Nanobody substitutions at the surface of a DUF4352 protein

The surface covered by the binder was a patch of strands, loops and a short helical stretch on a DUF4352 domain-containing protein from an uncultured Acetatifactor species. The binder was a nanobody, with three variable loops (CDR1, CDR2 and CDR3) on a supporting framework. All structures and binding outcomes here were computed, not measured.

Target sequence: MKIPRSYEEPQEETKDKYHVGDTWENKTLRMTYTSCYEFTEYNQYNAPADGNKIICAEFEFENIGSSDTTVMYTDFHGYADGYEVNQSYAPDGTGMDFSVKMSAGRKGTGKVAFEVPEGAQEIEIEFSPNFWTSENVIFVYE

Starting nanobody: QVQLVESGGGLVQAEGSLRLSCLVSGDDSGIQEMGWYRQAPGKQREFVARIIKSGSIDYADSVRGRFTISKDNSKKTLYLQMGSLQPEDTAVYYCRLDSFDVYWGQGTQVTVSS

Folding the sequences together gives this model.
């Protein structure tokens, strides 16, 4: 989407990053980044590897199009300092994996988790809203 | 529901090239990855190449460097460019689409003569 009239400060070419509280949308999906945090409620049998931590991000979705749509945890990819990291699966299953089908006008929520190095400085979550688009959305973990 | 229509197969001499296409129609909002698989006579269907929703691409070792998977977003079409073809590449090639469910195309025959 072009911004036809507003003047913005000079900035880097990576402008399209979203922060907690921000909303992104295209023609069919509206998506709000509602929270992010470190997940620490694991036990010794399902803990992250030594030197790693688990981070979580939460989203609200709304189907603003006219057809059914689905958002799945596999639409999300995590990066730590530019390197792709593995999605984590919490053993209790609460909110860490999802598949949300929404008919027109319906809403849903989802949570994704990633295992990242404890020392990572720049952690980003990339959402791919549609296979046939180059429009990926970057959410900043902070 | 989604439909997959493959095309581009045929007979080609060794060292030749072919380009396969897979046109996607229907509800494509949930696609997580697409790829190509192949099945030679008397063998199990095997992985050839995939492209994941984020854009990441994987190849089977047997085709790396010779085959290229790509997509055209505006035409909703997946491609497999096959170069340096050998008789052992002879197979029926299937387009696969992973979403909530798995979908397969009908297959297109590729025959590489020596």
């Amino acid at each position: 989407m072009k911004i036809p009239r507003s003047y913005e400060e000079p900035q880097e070419e990576t402008k399209d990053k979203y922060h907690v509280g921000d909303t992104w949308e295209n023609k069919t999906l509206r998506m709000t980044y509602t929270s992010c945090y470190e997940f620490t409620e694991y036990n010794q049998y399902n803990a992250p590897a030594d030197g790693n931590k688990i981070i979580c991000a939460e989203f609200e979705f709304e189907n603003i199009g006219s057809s059914d749509t689905t958002v799945m945890y596999t639409d999300f990819h995590g990066y730590a300092d530019g390197y792709e990291v593995n999605q984590s699966y919490a053993p209790d299953g609460t909110g860490m994996d999802f598949s949300v089908k929404m008919s027109a006008g319906r809403k849903g929520t989802g949570k994704v988790a990633f295992e990242v190095p404890e020392g990572a400085q720049e952690i980003e979550i990339e959402f791919s809203p549609n296979f046939w688009t180059s429009e990926n959305v970057i959410f900043v973990y902070e | 529901q989604v439909q997959l229509v493959e095309s581009g197969g045929g007979l080609v001499q060794a060292e030749g090239s072919l380009r396969l296409s897979c046109l996607v129609s229907g509800d494509d909002s949930g696609i997580q990855e697409m790829g190509w698989y192949r099945q030679a006579p008397g063998k199990q269907r095997e992985f050839v190449a995939r492209i994941i929703k984020s854009g990441s691409i994987d190849y089977a070792d047997s085709v790396r460097g010779r085959f290229t998977i790509s997509k055209d977003n505006s035409k909703k079409t997946l491609y497999l460019q096959m170069g340096s073809l050998q008789p052992e590449d002879t197979a029926v090639y299937y387009c696969r689409l992973d979403s909530f469910d798995v979908y397969w195309g009908q297959g297109t025959q590729v025959t590489v003569s020596s």

Numbering runs sequentially along each chain and follows no antibody scheme. In the starting model, the nanobody's Met34, Ile31, Ile51 and framework residues including Lys71 gathered around the target's loop residues Phe131 and Trp132. CDR1 also reached the target's Met72, on a strand, and both CDR1 and CDR2 met its helical Asp75. Every substitution was made on the running best, initially this starting nanobody.

Trial 1. After Gln32His in CDR1 and Lys53Arg and Ser54Gln in CDR2, the binder was predicted to hold the target more tightly than the starting design. His32 still lay against target Met72 but gave up glutamine's hydrogen bonds to Thr74 and Asp75. Arg53, like lysine, formed a salt bridge with target Asp75 and a hydrogen bond to the Ser128 backbone. The longer Gln54 stayed against target His77 and added hydrogen bonds to Tyr79 and, through backbone, Asn136. No single substitution could be credited, and all three were carried forward.

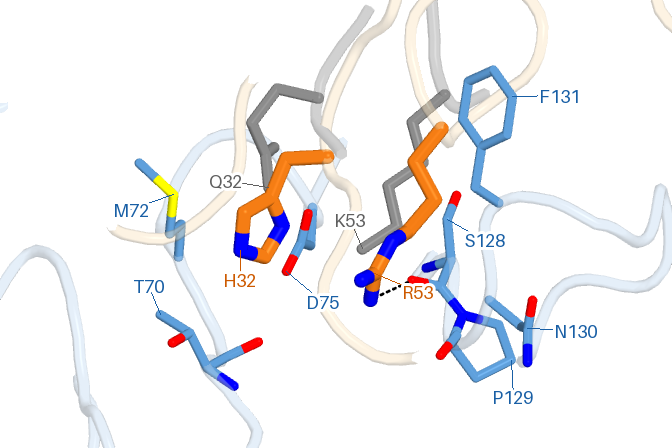
Lys53Arg and Gln32His near target Met72, Asp75 and Ser128, with old side chains gray, new ones orange and target residues blue. These views use one predicted model apiece and draw its polar contacts as dashes; the text counts only contacts that most of the models share.

Trial 2. The variant with Asp28Glu and Glu33Arg in CDR1, plus Arg53Tyr, was expected to bind far more weakly than the running best. No reliable pose emerged, so the new contacts were unknown. Previously, Asp28 had hydrogen-bonded to target Trp132, and Glu33 had only grazed Phe131. Tyrosine could not supply arginine's positive charge opposite target Asp75, a plausible cause, though the other substitutions may have contributed.

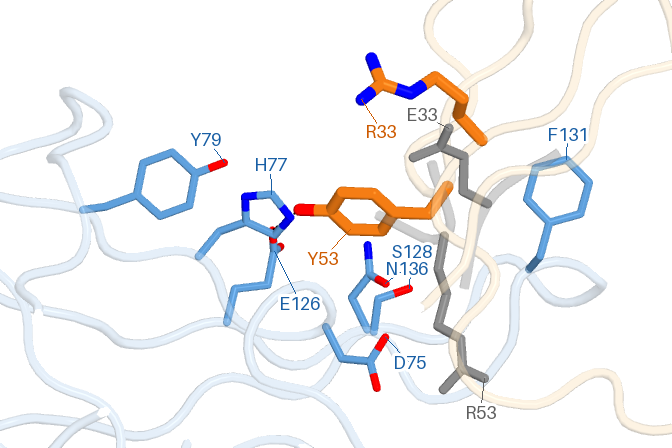
Arg53Tyr and Glu33Arg, with target Asp75, His77, Ser128 and Phe131.

Trial 3. His32Ile made the binder less sticky toward the target in the prediction. Histidine had rested on target Met72, whereas isoleucine only brushed Thr74. The pose shifted, and the binder's Gln54 traded its hydrogen bond to target Tyr79 for one to His77. Hydrophobicity alone was apparently insufficient: a branched side chain may have fitted this spot less well than a flat, polar ring.

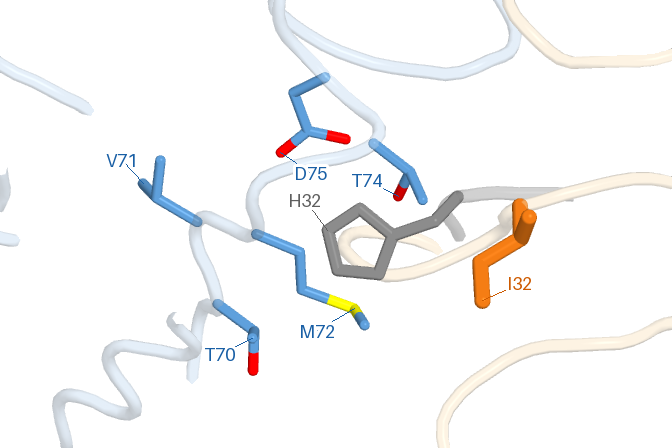
His32Ile beside target Met72, Thr74 and Asp75.

Trial 4. His32Leu, Arg53Lys and Gln54Ser together were flagged for a large predicted loss of affinity. The latter two restored the starting CDR2 residues, and serine lacked the reach that had taken glutamine to target Tyr79. Leucine replaced the ring lying on target Met72 with a side chain unable to hydrogen-bond. The complex could not be modelled with confidence, leaving the fate of those contacts uncertain.

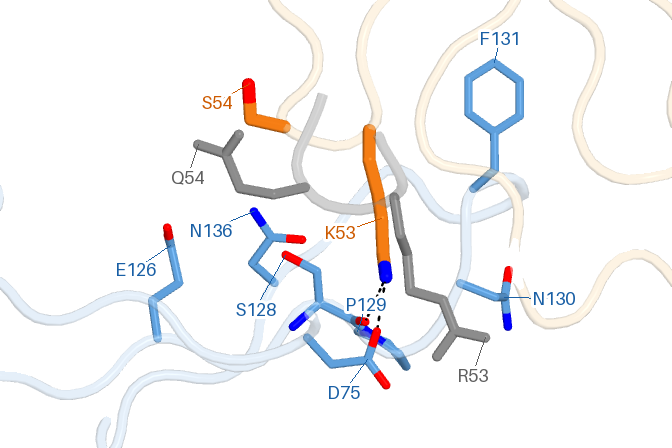
Arg53Lys and Gln54Ser, with target Asp75, Ser128, Phe131 and Asn136.

Trial 5. With Arg53Trp, computed affinity fell far below that of the running best. Arginine had paired with target Asp75, hydrogen-bonded to the Ser128 backbone and lain against Asn130 and Phe131. The tryptophan variant had no dependable pose. This lone substitution showed how sensitive position 53 was, probably because a bulky, neutral ring could match neither the charge nor the flexible reach of arginine.

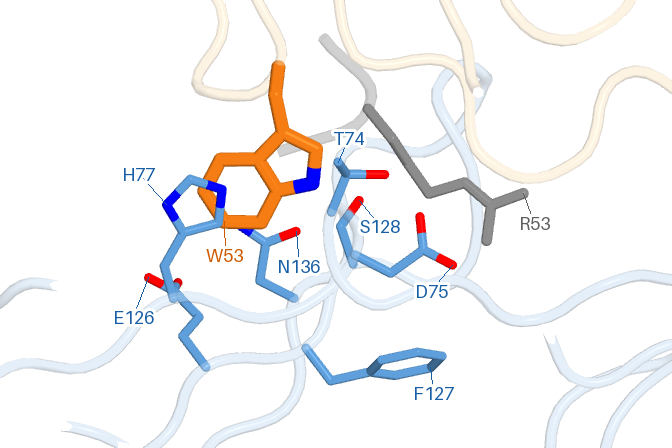
Arg53Trp near target Asp75, His77 and Ser128.

Trial 6. After His32Lys, Ile51Lys in CDR2 and Gln54Arg, the binder was modelled as holding on more loosely than the running best. The old residues had touched target Met72, Phe131 and His77, respectively, and their replacements could not be placed reliably. Each put a positive charge where the contact had been with a largely uncharged partner. That may have been costly, but the individual effects were inseparable.

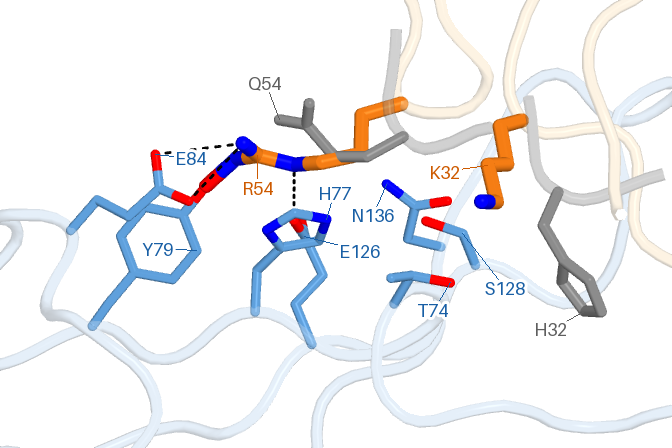
Gln54Arg and His32Lys, with target Thr74, His77, Tyr79 and Glu126.

Trial 7. Against the running best, the combination of Asp27Tyr and Ile31Thr in CDR1 with Arg53Ile gave weaker predicted binding. Position 27 made no lasting contact either way. Thr31 kept target Phe131 but lost Trp132. Ile53 lay against much the same target residues as arginine, without the salt bridge or backbone hydrogen bond. In the shifted pose, the binder's Ser29 and Gln54 found new hydrogen bonds while Gln54 lost its earlier ones. Filling the space at 53 seemed a poor replacement for pairing charges, although this was not tested alone.

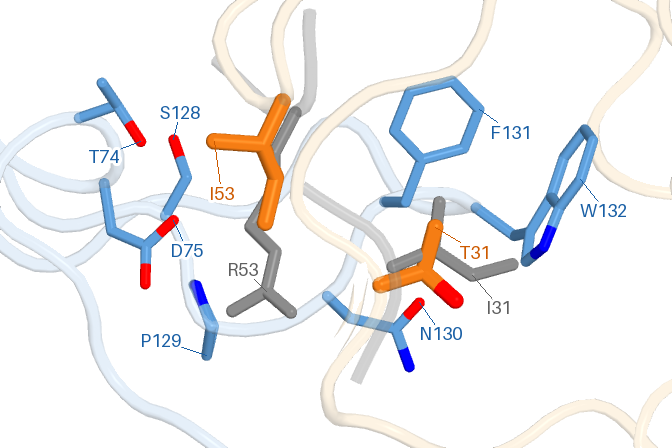
Arg53Ile and Ile31Thr near target Asp75, Ser128, Phe131 and Trp132.

Trial 8. Ser29Asn in CDR1, Ile31His and Ile51Phe left the binder less sticky by prediction. Asn29 made only glancing contacts where serine had made no steady ones, and Phe51 kept the contact with target Phe131. His31 left target Phe131 and Trp132 to hydrogen-bond with Asp75 and the Thr70 backbone. The pose moved, bringing the binder's His32 onto the aromatic pair and breaking Gln54's hydrogen bonds. The new polar contacts apparently did not repay the rearrangement.

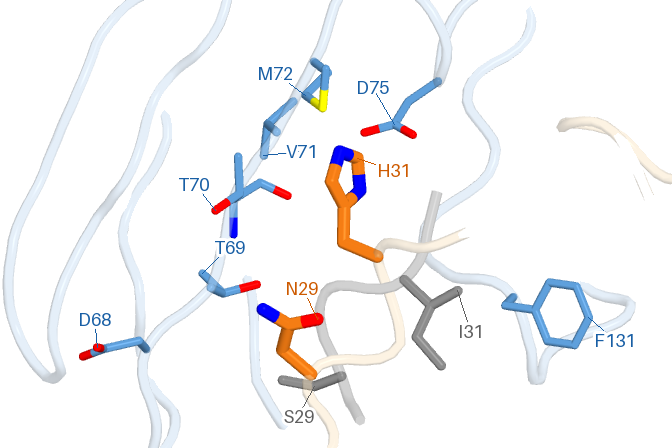
Ile31His and Ser29Asn, with target Thr69, Thr70, Asp75 and Phe131.

Trial 9. His32Asp and Arg53Lys, with Ser99Asp in CDR3, were flagged for a predicted loss of affinity. In a shifted pose, Asp32 hydrogen-bonded to target Thr74 but left Met72 and sat close to Asp75, where like charges would repel. Lys53 preserved the salt bridge but lost the Ser128 backbone hydrogen bond and the Phe131 contact. Position 99 remained without a steady partner. Both the repulsion and the reduced contact at 53 were plausible causes.

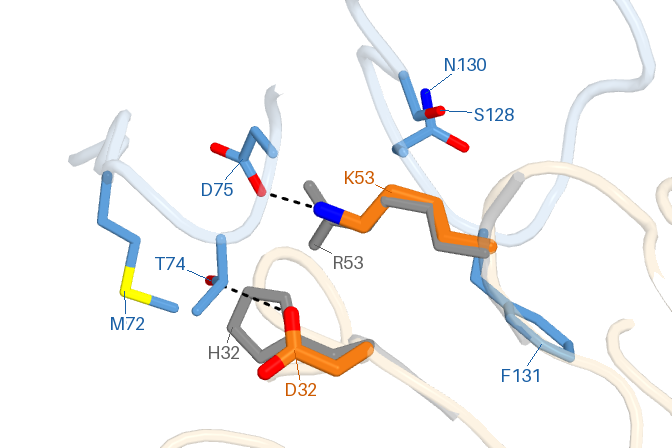
Arg53Lys and His32Asp near target Met72, Thr74 and Asp75, with the old binder laid onto the new pose.

Trial 10. Under Asp27His, Arg53Leu and the CDR3 substitution Phe100Gln, computed affinity dropped sharply from the running best. No trustworthy pose was found. Asp27 had lacked a steady partner, and Phe100 had rested on target Thr70. Leucine removed the charge facing target Asp75, and the result fitted the pattern of the other neutral residues at 53 without isolating that cause.

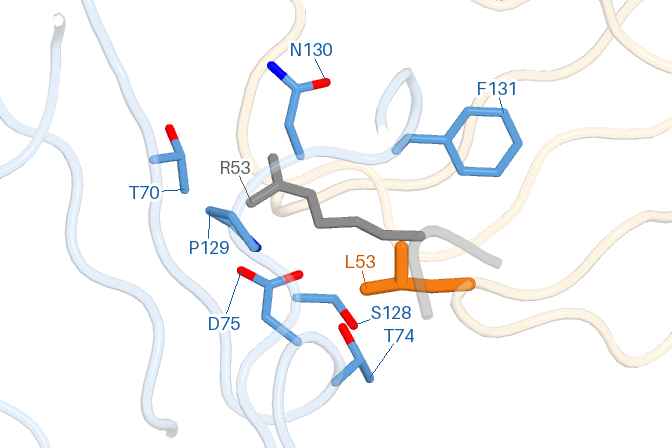
Arg53Leu, with target Asp75, Ser128, Asn130 and Phe131.

Trial 11. After Phe100Asn, the binder was expected to hold on about as tightly as the running best. The ring's contact with target Thr70 gave way to hydrogen bonds with Thr70 and the Asp68 backbone, plus packing against Asp68 and Thr69. Meanwhile the pose shifted, and the binder's Gln54 exchanged its bonds to target Tyr79 and Asn136 for one to His77. Gains and losses may have cancelled, and Phe100 was retained.

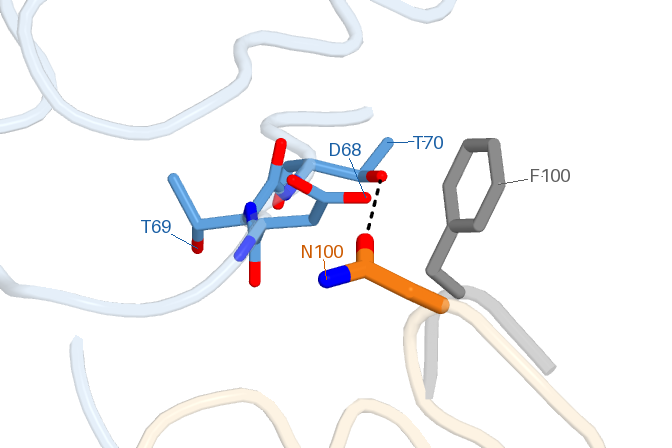
Phe100Asn beside target Asp68, Thr69 and Thr70, with the old binder laid onto the new pose.

Trial 12. The His32Asn, Arg53Lys and Gln54Ser variant was predicted to bind more weakly than the running best. Lys53 kept the salt bridge to target Asp75 and the Ser128 backbone hydrogen bond, but the smaller Asn32 and Ser54 only skimmed the target, losing firm contact with Met72 and His77. The variant differed from that of trial 4 only at position 32, so its milder decline suggested that asparagine was better tolerated there than leucine.

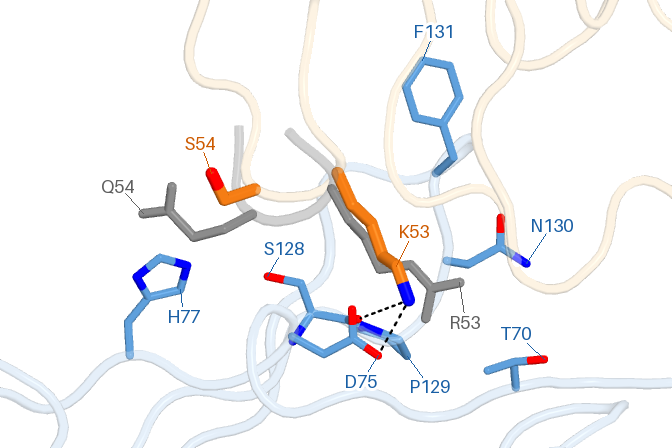
Arg53Lys and Gln54Ser near target Asp75, His77, Ser128 and Phe131.

Trial 13. Ile51Pro rendered the modelled binder far less sticky toward the target. Isoleucine had packed against target Phe131, and the proline variant could not be placed with any certainty. Proline restricts the backbone and lacks an amide hydrogen, so it may have distorted the base of CDR2 as well as disturbing that contact.

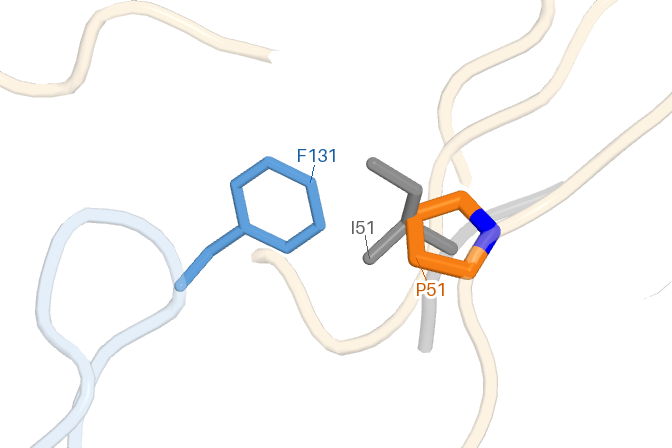
Ile51Pro beside target Phe131, with the variant laid onto the earlier design's pose.

Trial 14. Asp27Ser, Ile51Arg and Ser99Asn were together flagged for a predicted loss of affinity. Ser27 just reached target Ser67, and position 99 still had no steady contact. Arg51 lay against target Phe131 as isoleucine had, while the binder's Asp28 lost its hydrogen bond to Trp132. That loss, or the cost of burying a charge at 51, might have been responsible, but the contacts did not settle it.

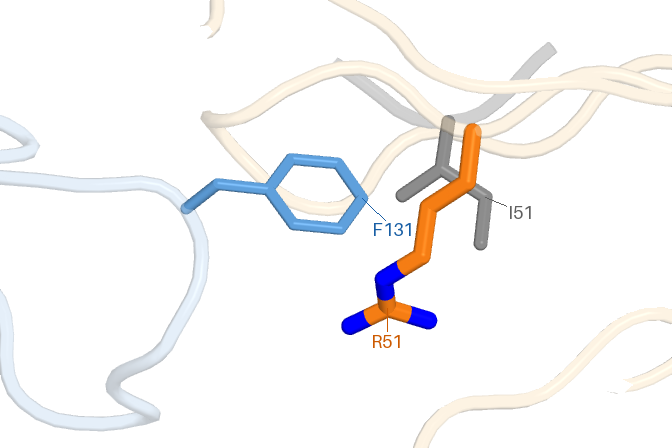
Ile51Arg beside target Phe131.

Trial 15. With Ile31Val, computed affinity improved over the running best. Valine, one carbon shorter, kept target Phe131 but no longer touched Trp132. The binder's Asp28 now hydrogen-bonded to Trp132 through backbone in place of its earlier bond, and Gln54 lost its link to target Asn136. These contacts offered no clear explanation, though a smaller nonpolar residue may have let CDR1 settle more comfortably. Val31 was carried forward.

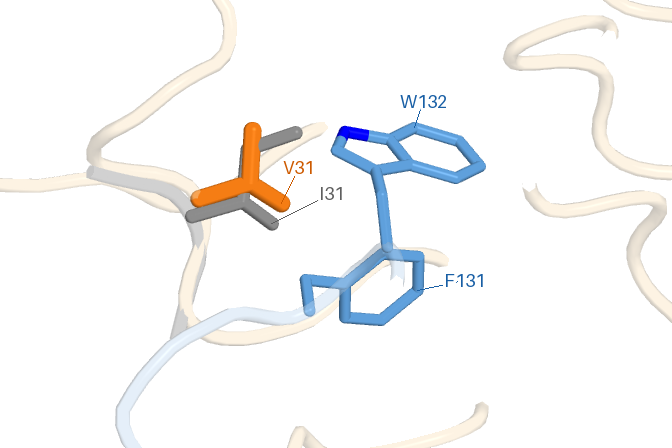
Ile31Val beside target Phe131 and Trp132.

Trial 16. After Asp28Gly, His32Asn and Ile51Val, the predicted hold on the target was far looser than that of the running best. In that design, Asp28 lay against target Trp132, Ile51 against Phe131, and His32 against Met72, now with a hydrogen bond to Asp75 too. The variant yielded no credible pose. Shrinking all three side chains probably removed support across the interface, and glycine may also have loosened CDR1.

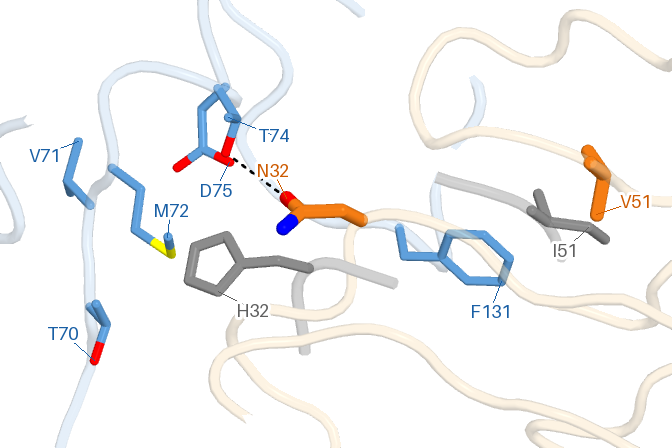
His32Asn and Ile51Val, with target Met72, Asp75 and Phe131.

Trial 17. The Asp98Leu variant, altered in CDR3, was predicted to bind far more tightly than the running best. Aspartate had made no steady contact, whereas leucine packed on target Met72. Elsewhere, the binder's Asp27 gained a hydrogen bond to target Ser67, and Phe100 came to rest on Asp68 and Thr69. Replacing a charge with a nonpolar partner for methionine probably helped anchor CDR3. Leu98 was kept.

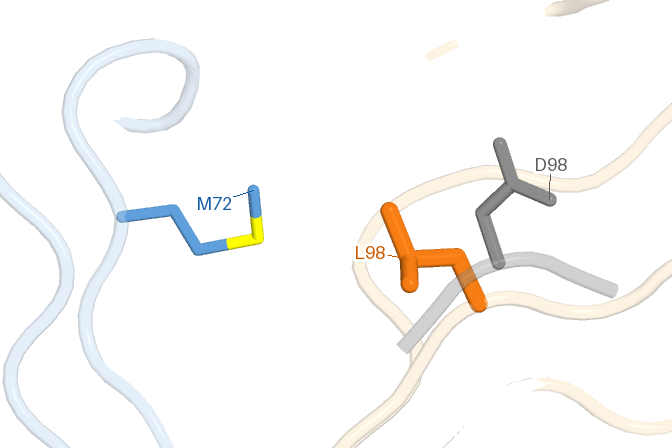
Asp98Leu beside target Met72.

The best design overall carried Ile31Val, Gln32His, Lys53Arg, Ser54Gln and Asp98Leu. It was predicted to bind far more strongly than the starting nanobody, with a confidently modelled interface.

Final nanobody: QVQLVESGGGLVQAEGSLRLSCLVSGDDSGVHEMGWYRQAPGKQREFVARIIRQGSIDYADSVRGRFTISKDNSKKTLYLQMGSLQPEDTAVYYCRLLSFDVYWGQGTQVTVSS

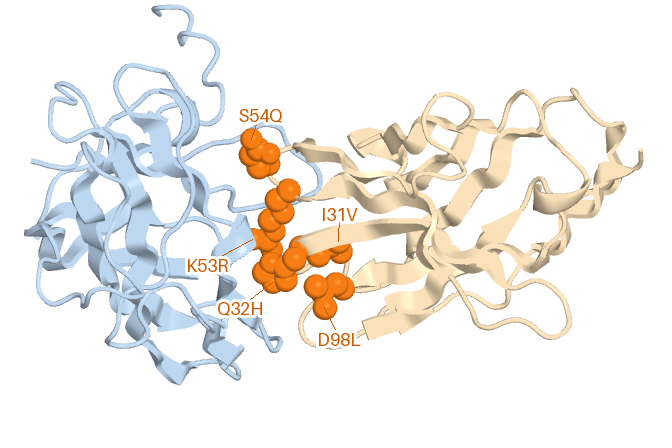
The whole final complex, with the target pale blue, the binder pale orange and side chains that differ from the start as orange spheres.

Taken together, the predictions favored a close, largely nonpolar fit around target Phe131 and Trp132. The binder's Val31, Met34 and Ile51 supplied it, along with Asp28 and the framework's Val24, Lys71, Asn73 and Lys76, though the framework residues were never varied. At target Met72 they favored leucine at binder position 98, the largest gain from a single substitution, and histidine at 32, which could both pack there and hydrogen-bond to Asp75.

Opposite target Asp75, they favored a long, positively charged residue at binder position 53, with arginine also reaching the backbone of Ser128 and Pro129. Gln54 covered target His77, but its hydrogen bonds came and went and were absent from the final model. Position 100 accepted either phenylalanine or asparagine when tested.

The predictions argued most directly against tryptophan at 53, proline at 51 and isoleucine at 32. On the weaker evidence of combined substitutions, they also disfavored other neutral residues at 53, positive charges at 51, polar residues at 31 and an acidic residue at 32 beside target Asp75.